Reading side-chain swaps in a nanobody against a Roadblock/LAMTOR2 protein

The target is a Roadblock/LAMTOR2 domain-containing protein from Streptosporangiaceae.

Target sequence: MDLRREIHEEMLLLRGRTNEITGVLTCTVDGMLVSADLAENVDQTAALTSAVLSMSRRMTDLTRIGELEETLISATRGFTAHYAAGPKLVLTVLAVPGANLGLLRIEGRKTAAKIAAIVERE

Starting nanobody, numbered sequentially along the chain: QVQLVESGGGLVRTGGSLRLSCAASGSTSDIVLWKWYRQAPGLQREWIATITRDGDTYYASSVEGRFTGSRENEETVYLYLNNLEPEDTAVYYCEVTTLDPPSRYWGQGTQVTVSS

Structure prediction before any mutation:
């Protein structure tokens, strides 16, 4: 419970740094929900994250560009990004169309690193 | 439950300054974020500032350098509005986000009017 609370706090802080994030979710790489600040489709988003990561890793393996660190899905009404939070967790971020992708990437990776650190302490 | 009251708005001339306050009451120990928004007539609400429980601050580009947020204590934050322009005329709202349970609360707003 304390780990989930600490993870949730980091996710809220990420949303506080910009008005461009519309949802955040942390799950295991296997798609099991850990914590979310997301209006709807929480469990489905967690489950689909696992599929996105699996296919993305297959691409990085095939093209020999190393370990997967992040994904970005760009669509007409927004973005979905995934940032590795250590070997077992992933941070999913939803953002508005026109979001500053450079800032989103920097802040998303920082938050994912903090989440990874929380899990590794215990 | 958290209740919020904004205050400190008023009428000021271009180039003037105001200090807005947001006072929270109720179950305030779990507040993580304080946000300031504003809404001009006929426009959508605009985020302008965030203050975290540790006192870190973040600003929209439209106000950075002119507005300064600070956390006075667990229940009160300020927003200092400097070098005000007519385009800053709006109702200013405070929002808090709590951690446990995760919830968001809004105040009633305080009117800021900047005359030329």
């Amino acid at each position: 419970m304390d780990l989930r609370r600490e993870i949730h706090e980091e996710m809220l802080l990420l949303r506080g740094r910009t008005n461009e994030i519309t949802g955040v979710l942390t799950c295991t790489v296997d798609g099991m929900l850990v914590s979310a600040d997301l209006a709807e489709n929480v469990d489905q988003t967690a489950a689909l994250t696992s599929a996105v990561l699996s296919m993305s890793r297959r691409m990085t393996d095939l093209t020999r560009i190393g370990e997967l660190e992040e994904t970005l899905i760009s669509a007409t009404r927004g973005f979905t990004a995934h940032y590795a939070a250590g070997p077992k967790l992933v941070l999913t971020v939803l953002a508005v169309p026109g979001a500053n992708l450079g800032l989103l990437r920097i802040e998303g990776r920082k938050t994912a690193a903090k989440i990874a650190a929380i899990v590794e302490r215990e | 439950q958290v209740q919020l009251v904004e205050s400190g708005g008023g009428l000021v001339r271009t180039g003037g300054s105001l200090r807005l306050s947001c006072a929270a009451s109720g179950s305030t120990s779990d507040i993580v974020l304080w946000k300031w928004y504003r809404q001009a007539p006929g426009l959508q609400r605009e985020w302008i500032a965030t203050i975290t429980r540790d006192g870190d601050t973040y600003y929209a580009s439209s106000v950075e350098g002119r507005f300064t947020g600070s956390r006075e204590n667990e229940e009160t934050v300020y927003l200092y509005l400097n070098n005000l322009e007519p385009e800053d005329t709006a109702v200013y709202y405070c929002e808090v986000t709590t951690l446990d349970p995760p919830s968001r609360y809004w105040g009633q707003g305080t009117q800021v009017t900047v005359s030329s």

All structures and binding effects here are computed predictions, not measurements, and they may be mistaken.

Is Y58->Q, in the binder's CDR2, expected to enhance or reduce affinity? It is expected to enhance it. Tyrosine rests against target R17 at the end of a helix, whereas glutamine hydrogen-bonds to the backbone of target T18 and N19 in the following loop. Reaching that loop may help, as may a new salt bridge from binder D54 to target R17, although binder T50 loses its hydrogen bond to target G16. This candidate becomes the parent sequence for further swaps.

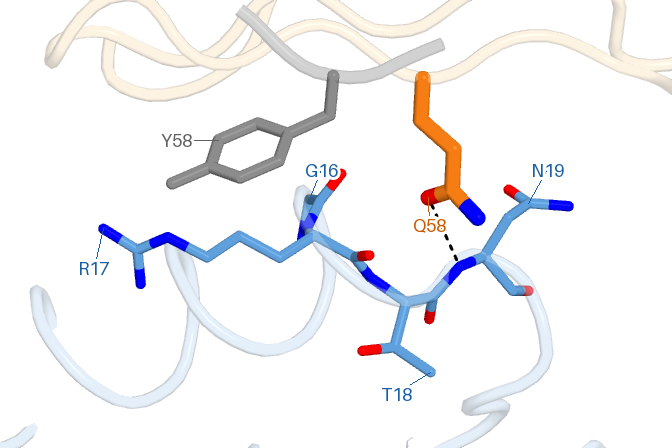
Y58->Q beside target G16, R17, T18 and N19, with the old side chain gray, the new one orange and target residues blue. Throughout, dashed lines are the polar contacts of just the one model drawn; the discussion ignores those that don't recur across predictions.

Do D56->N and Q58->D, both in CDR2, compromise binding relative to the parent sequence? No, they are a predicted improvement. Binder N56 still lies against target R17 but gives up the aspartate's salt bridge, and D58 bonds to the target backbone at N19 but no longer at T18. These losses do not explain the gain. Both swaps are carried forward.

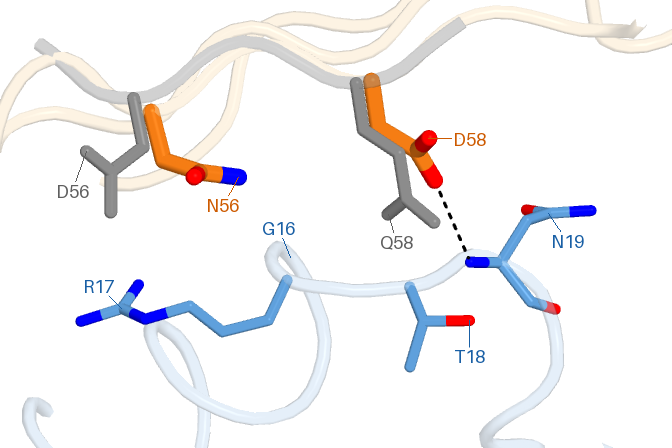
Q58->D and D56->N with target G16, R17, T18 and N19.

Is V32->I in CDR1, together with N56->D, likely to harm binding? Yes, likely severely, and no reliable bound arrangement emerges. In the parent, binder V32 nestles against target L12 and L13. Earlier designs accommodate D56, so suspicion falls on isoleucine's extra bulk, though the swaps are not tested separately.

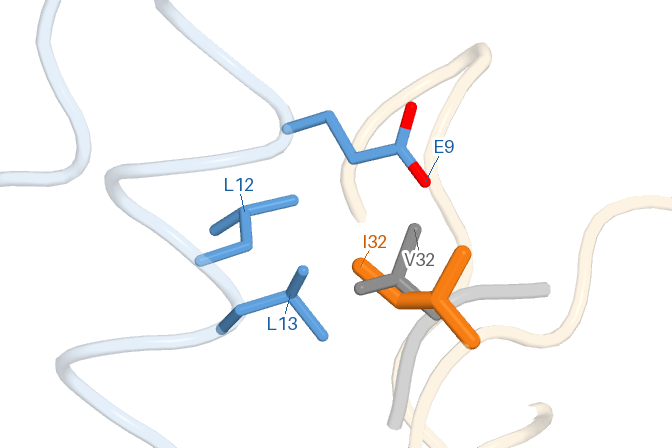
V32->I with target E9, L12 and L13.

If T50->Y were made in CDR2, would you call the result a stronger or weaker binder? Much weaker, by prediction, with no convincing placement on the target. The small threonine sits against target G16, where the lack of a side chain allows a close approach. A tyrosine ring probably cannot fit there.

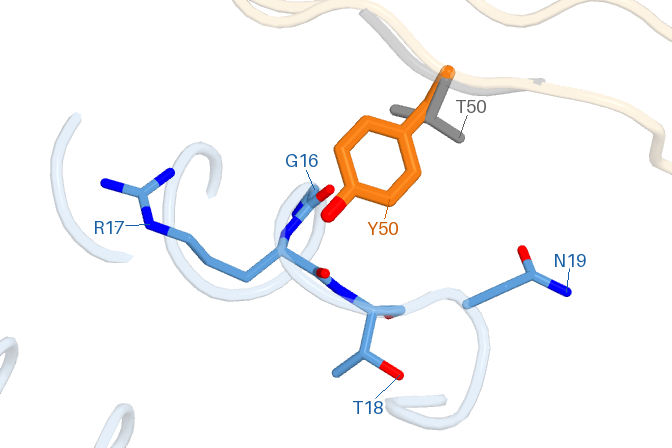
T50->Y laid onto the parent's pose, near target G16, R17, T18 and N19.

You need a binder at least as good as the parent sequence. Does D58->I with P102->T clear that bar? Yes, it is predicted to surpass it. Isoleucine trades a backbone hydrogen bond for packing along target G16 through N19. In CDR3, proline only touches target H8, while threonine hydrogen-bonds to it and leans on target L12. Binder K35 and N56 also gain hydrogen bonds, to target N19 and the G16 backbone respectively. Either swap could be responsible, and both enter the parent sequence.

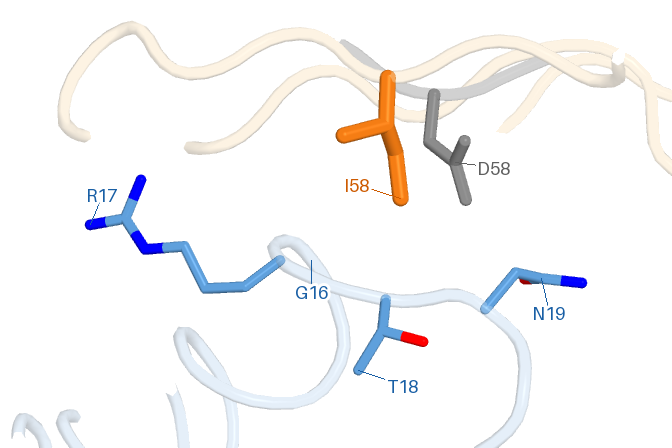
D58->I with target G16, R17, T18 and N19.

Are the CDR3 swaps T102->P and R104->Y expected to raise or lower affinity? They are expected to lower it. Proline has no hydroxyl to offer target H8 and loses touch with target L12. Tyrosine still reaches target D37, but a hydrogen bond and packing replace arginine's salt bridge. Either loss could matter, and the parent stays unchanged.

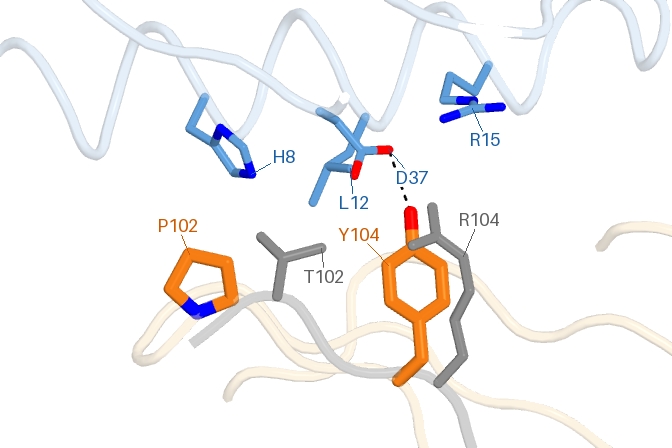
R104->Y and T102->P with target H8, L12, R15 and D37.

Do L33->E in CDR1 and R104->S compromise binding? Yes, heavily in the prediction, which yields no trustworthy complex. Binder L33 only grazes target L12, R15 and G16, but a charge may be costly in that partly hydrophobic spot. Serine, meanwhile, cannot replace the salt bridge to target D37.

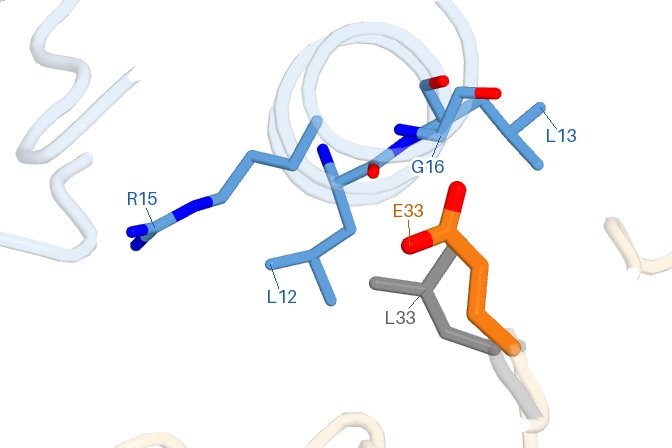
L33->E laid onto the parent's pose, near target L12, L13, R15 and G16.

Is pairing L33->K with R104->K likely to be harmful? Yes, likely very harmful. The nanobody adopts a different pose, in which its K33 takes over the salt bridge to target D37. Binder K104 instead bonds to the backbone of target R15, T18 and I21, close to R15's positive charge. Attractive contacts in a new orientation need not make up for the old interface.

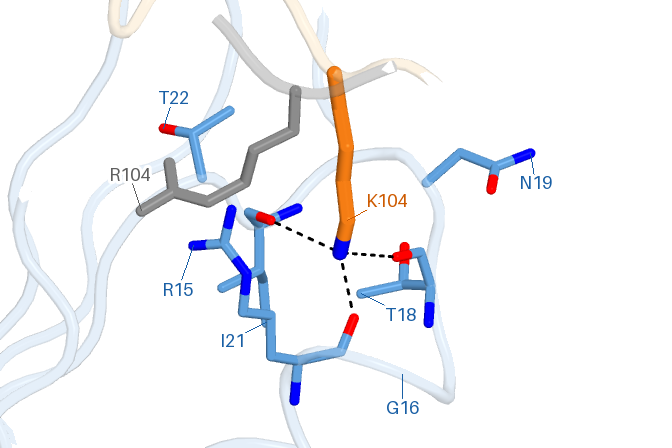
R104->K with target R15, T18, N19 and I21, the parent laid onto the candidate's pose.

If T52->E and N56->Y were made in CDR2, would you expect a stronger or weaker binder? The prediction is weaker. Threonine lies against target G16, whereas glutamate touches target L13 and pairs with R17. But binder D54 loses its contacts with that same L13 and R17, so the salt bridge merely changes hands. Tyrosine makes no lasting contact, forfeiting asparagine's hold on target G16 and R17. The exchange seems to cost more than it brings.

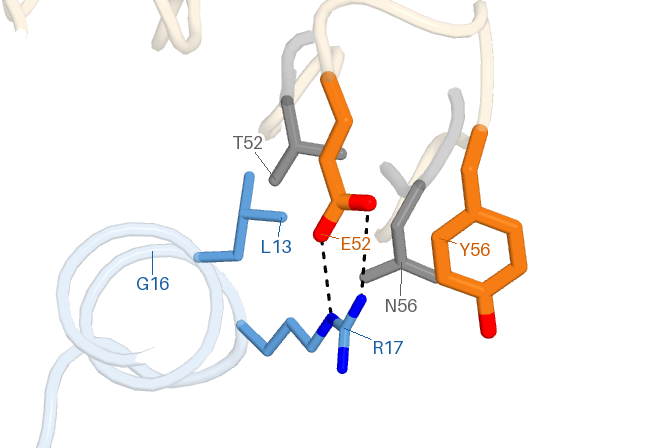
T52->E and N56->Y with target L13, G16 and R17.

Suppose you must at least match the parent sequence. Does a candidate with D54->N and T102->I qualify? No, its predicted binding falls far short. Asparagine stays against target L13 but lacks the charge to pair with R17. Isoleucine touches target H8, L12 and D37 but cannot hydrogen-bond to the histidine. Each swap roughly preserves shape while removing a polar interaction, which suggests that shape alone is not enough.

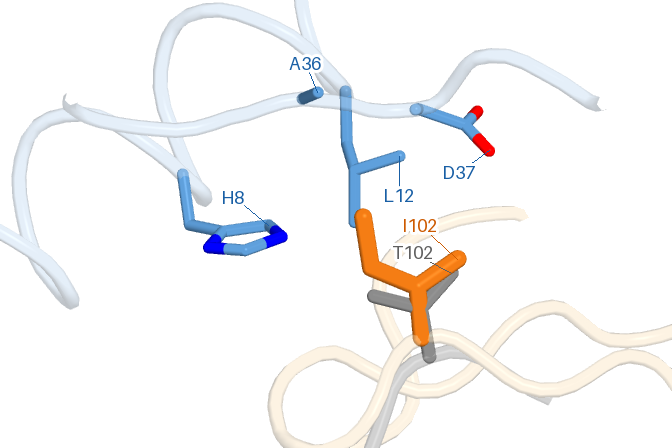
T102->I with target H8, L12, A36 and D37.

Is R104->K on its own expected to enhance or reduce affinity? It is expected to reduce it. Lysine keeps the positive charge, yet the salt bridge to target D37 disappears and no steady contact replaces it. Binder K35 also loses its hydrogen bond to target N19. Arginine's longer reach and broad guanidinium group probably suit this site, despite the like charge of target R15 nearby.

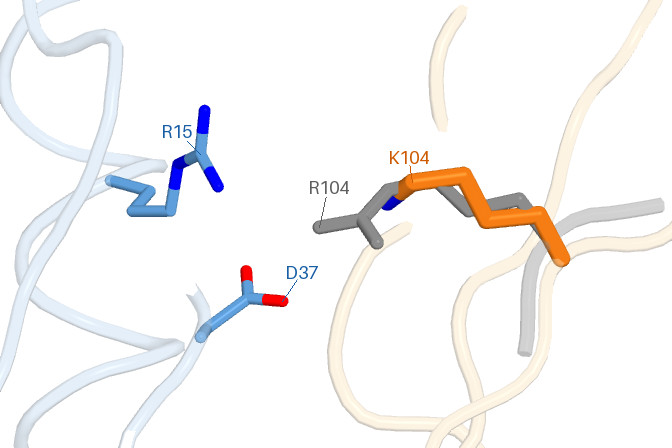
R104->K with target R15 and D37.

Does D100->M in CDR3 compromise binding relative to the parent sequence? No, it is predicted to roughly match it. Aspartate's salt bridge to target R5 gives way to methionine lying along target R5 and H8. The packing may offset the lost charge pair, and binder D30 also pairs with that arginine. With no clear gain, the swap is not kept.

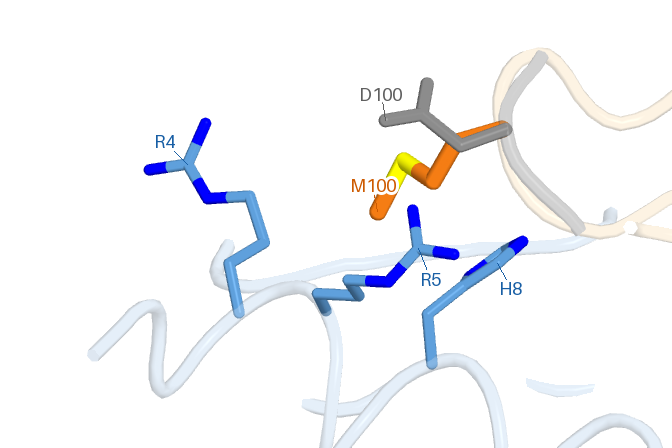
D100->M with target R4, R5 and H8.

Are D54->R and N56->D likely to hurt binding? No, together they are likely neutral. Reversing the charge at binder position 54 switches its salt bridge from target R17 to E10, near the positive target K114, while contact with target L13 remains. Binder D56 still touches target R17 but loses the backbone bond to G16, and binder I58 lets go of target T18 and N19. The new pairing may balance these losses. The parent sequence stands.

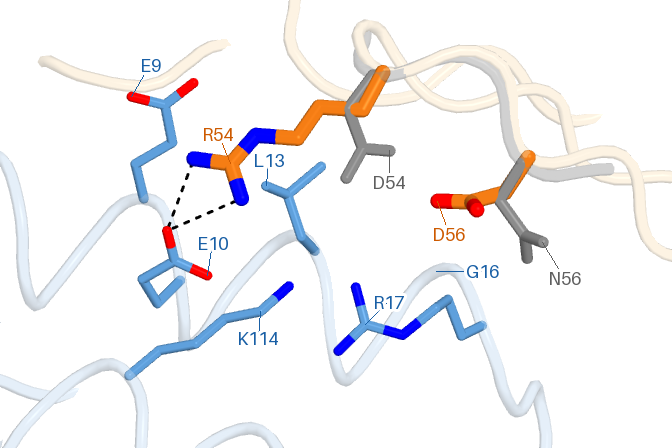
D54->R and N56->D with target E10, L13, G16, R17 and K114.

With T50->I and L99->F, would you call the candidate stronger or weaker? Far weaker, as modelled, with no dependable pose. Binder T50 only brushes target G16 and N19, while L99 in CDR3 fits against the target helix at R5, H8 and E9. Both replacements are larger, so crowding is plausible at either site, and isoleucine also removes a hydroxyl.

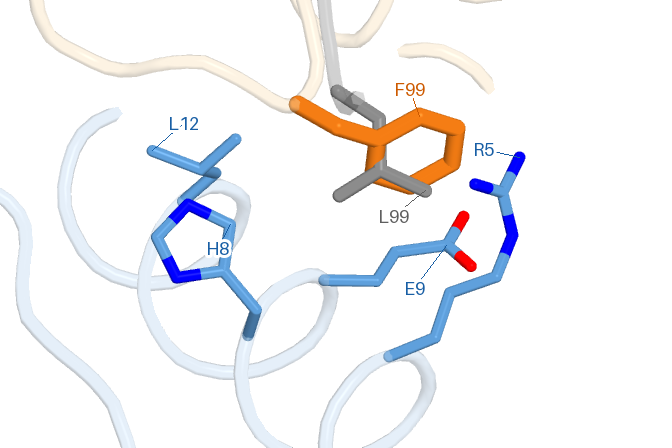
L99->F laid onto the parent's pose, near target R5, H8, E9 and L12.

If the parent sequence sets the bar, does V32->F clear it? No, it is predicted to miss by a wide margin. Phenylalanine keeps valine's contacts with target L12 and L13 and adds E9. Elsewhere, however, binder K35, T52 and D54 lose contacts with target N19, G16 and L13 respectively. The ring may push neighbouring parts of the interface out of place, consistent with the earlier suspicion about isoleucine here.

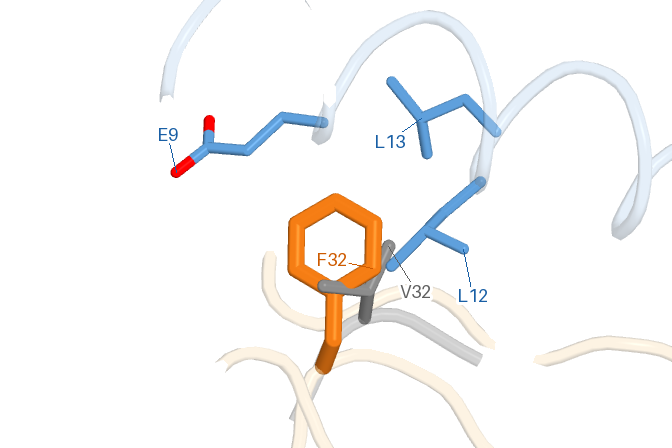
V32->F with target E9, L12 and L13.

Are D54->Q and the CDR3 swap T97->Y expected to strengthen or weaken affinity? They are expected to weaken it greatly, leaving the nanobody's position uncertain. Glutamine removes the charge that pairs with target R17. Tyrosine puts a large ring where threonine just skims target L12, and light contact need not mean spare room. Either change could be to blame.

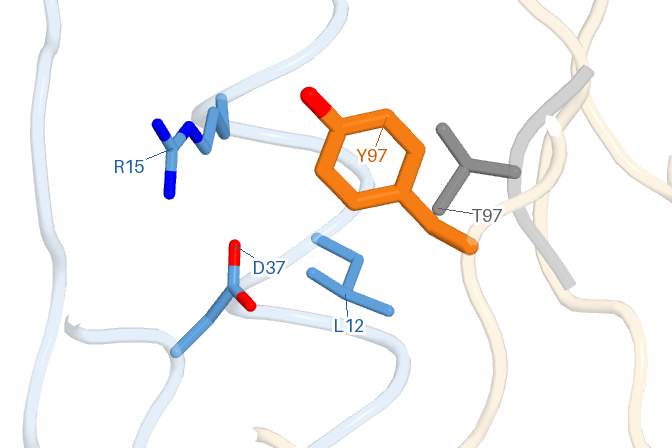
T97->Y with target L12, R15 and D37.

Do L33->R and D100->Q compromise binding? Yes, the predicted loss is large, and no clear binding mode appears. Glutamine cannot keep the salt bridge to target R5, but methionine gives that up without evident cost. This points tentatively to the arginine, which puts a long, charged side chain beside target L12 and R15.

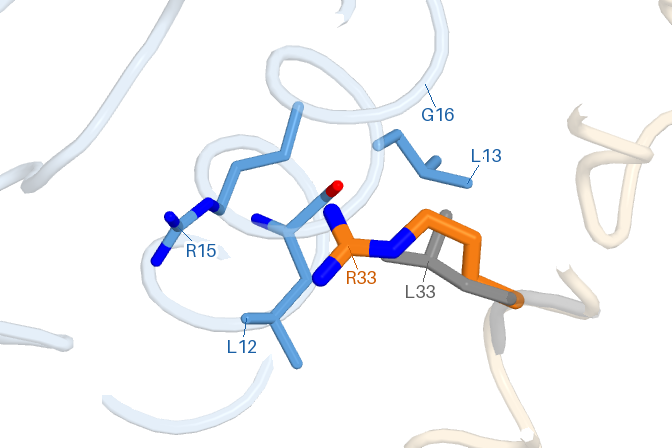
L33->R laid onto the parent's pose, near target L12, L13, R15 and G16.

Is L99->Y with R104->N likely to damage binding? Yes, likely a great deal, and the complex cannot be modelled with confidence. A rigid ring may not fit where leucine meets target R5, H8 and E9, and a short, neutral asparagine cannot form the salt bridge to target D37. Their separate effects are unknown.

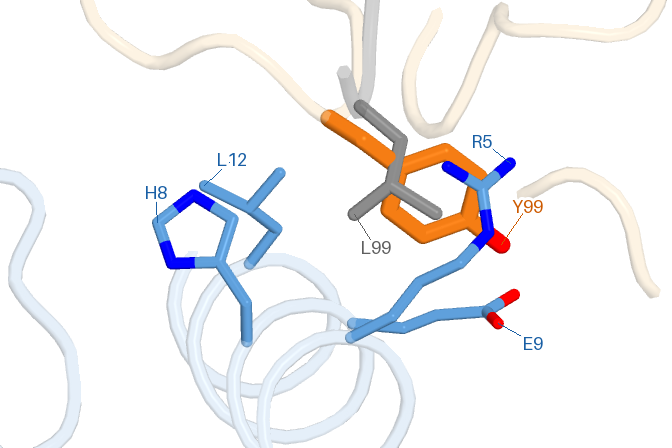
L99->Y laid onto the parent's pose, near target R5, H8, E9 and L12.

Would T50->S and D54->L give a stronger or weaker binder? A much weaker one is predicted, without a settled pose. Serine removes threonine's methyl group near target G16 and N19, so crowding cannot be the problem at that position. Leucine might suit target L13, but it abandons the salt bridge to R17. That lost charge is a plausible cause, though the serine may contribute.

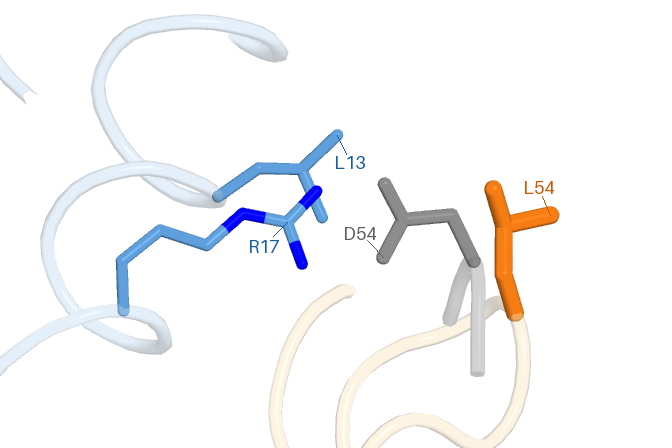
D54->L laid onto the parent's pose, near target L13 and R17.

The best design overall is the candidate made by D58->I and P102->T, which differs from the start by D56->N, Y58->I and P102->T. It is predicted to bind far better than the starting nanobody, through a confidently modelled interface.

Final sequence: QVQLVESGGGLVRTGGSLRLSCAASGSTSDIVLWKWYRQAPGLQREWIATITRDGNTIYASSVEGRFTGSRENEETVYLYLNNLEPEDTAVYYCEVTTLDPTSRYWGQGTQVTVSS

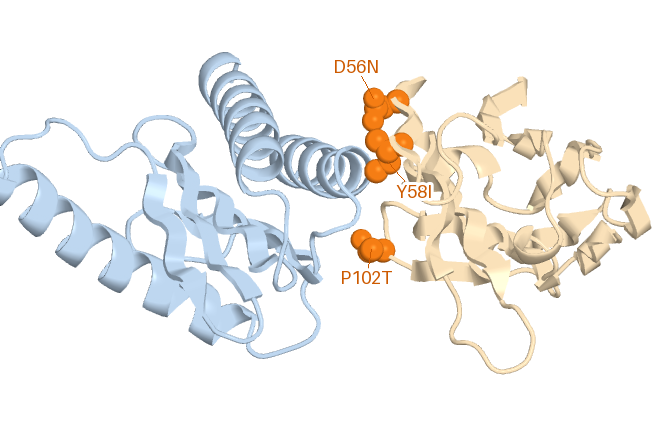
The whole final complex, with the target pale blue, the binder pale orange and side chains that differ from the start as orange spheres.

The predictions favor a binder that follows the target helix from R5 to R17 and continues onto the T18 and N19 loop. Moderately sized aliphatic side chains provide the packing: binder V32 on target L12 and L13, binder L99 on target R5, H8 and E9, and binder I58 across the end of the helix. Hydrogen bonds accompany them, from binder T102 to target H8, N56 to the target G16 backbone, and K35 and W47 to target N19. The benefits of N56, I58 and T102 are seen only in paired swaps.

They also favor complementary charges. The clearest case is arginine at binder position 104 facing target D37, where even lysine is predicted to do worse. Binder D30, R53 and D54 pair with target R5, E9 and R17 respectively. Binder position 54 appears to want a charge that finds a partner, whereas position 100 accepts methionine in place of aspartate.

The predictions argue most directly against aromatic rings at binder positions 32 and 50. Paired swaps also cast doubt on rings at 97 and 99, charges at 33, neutral residues at 54, and even modest changes to V32 or T50, so these positions are best left as they are.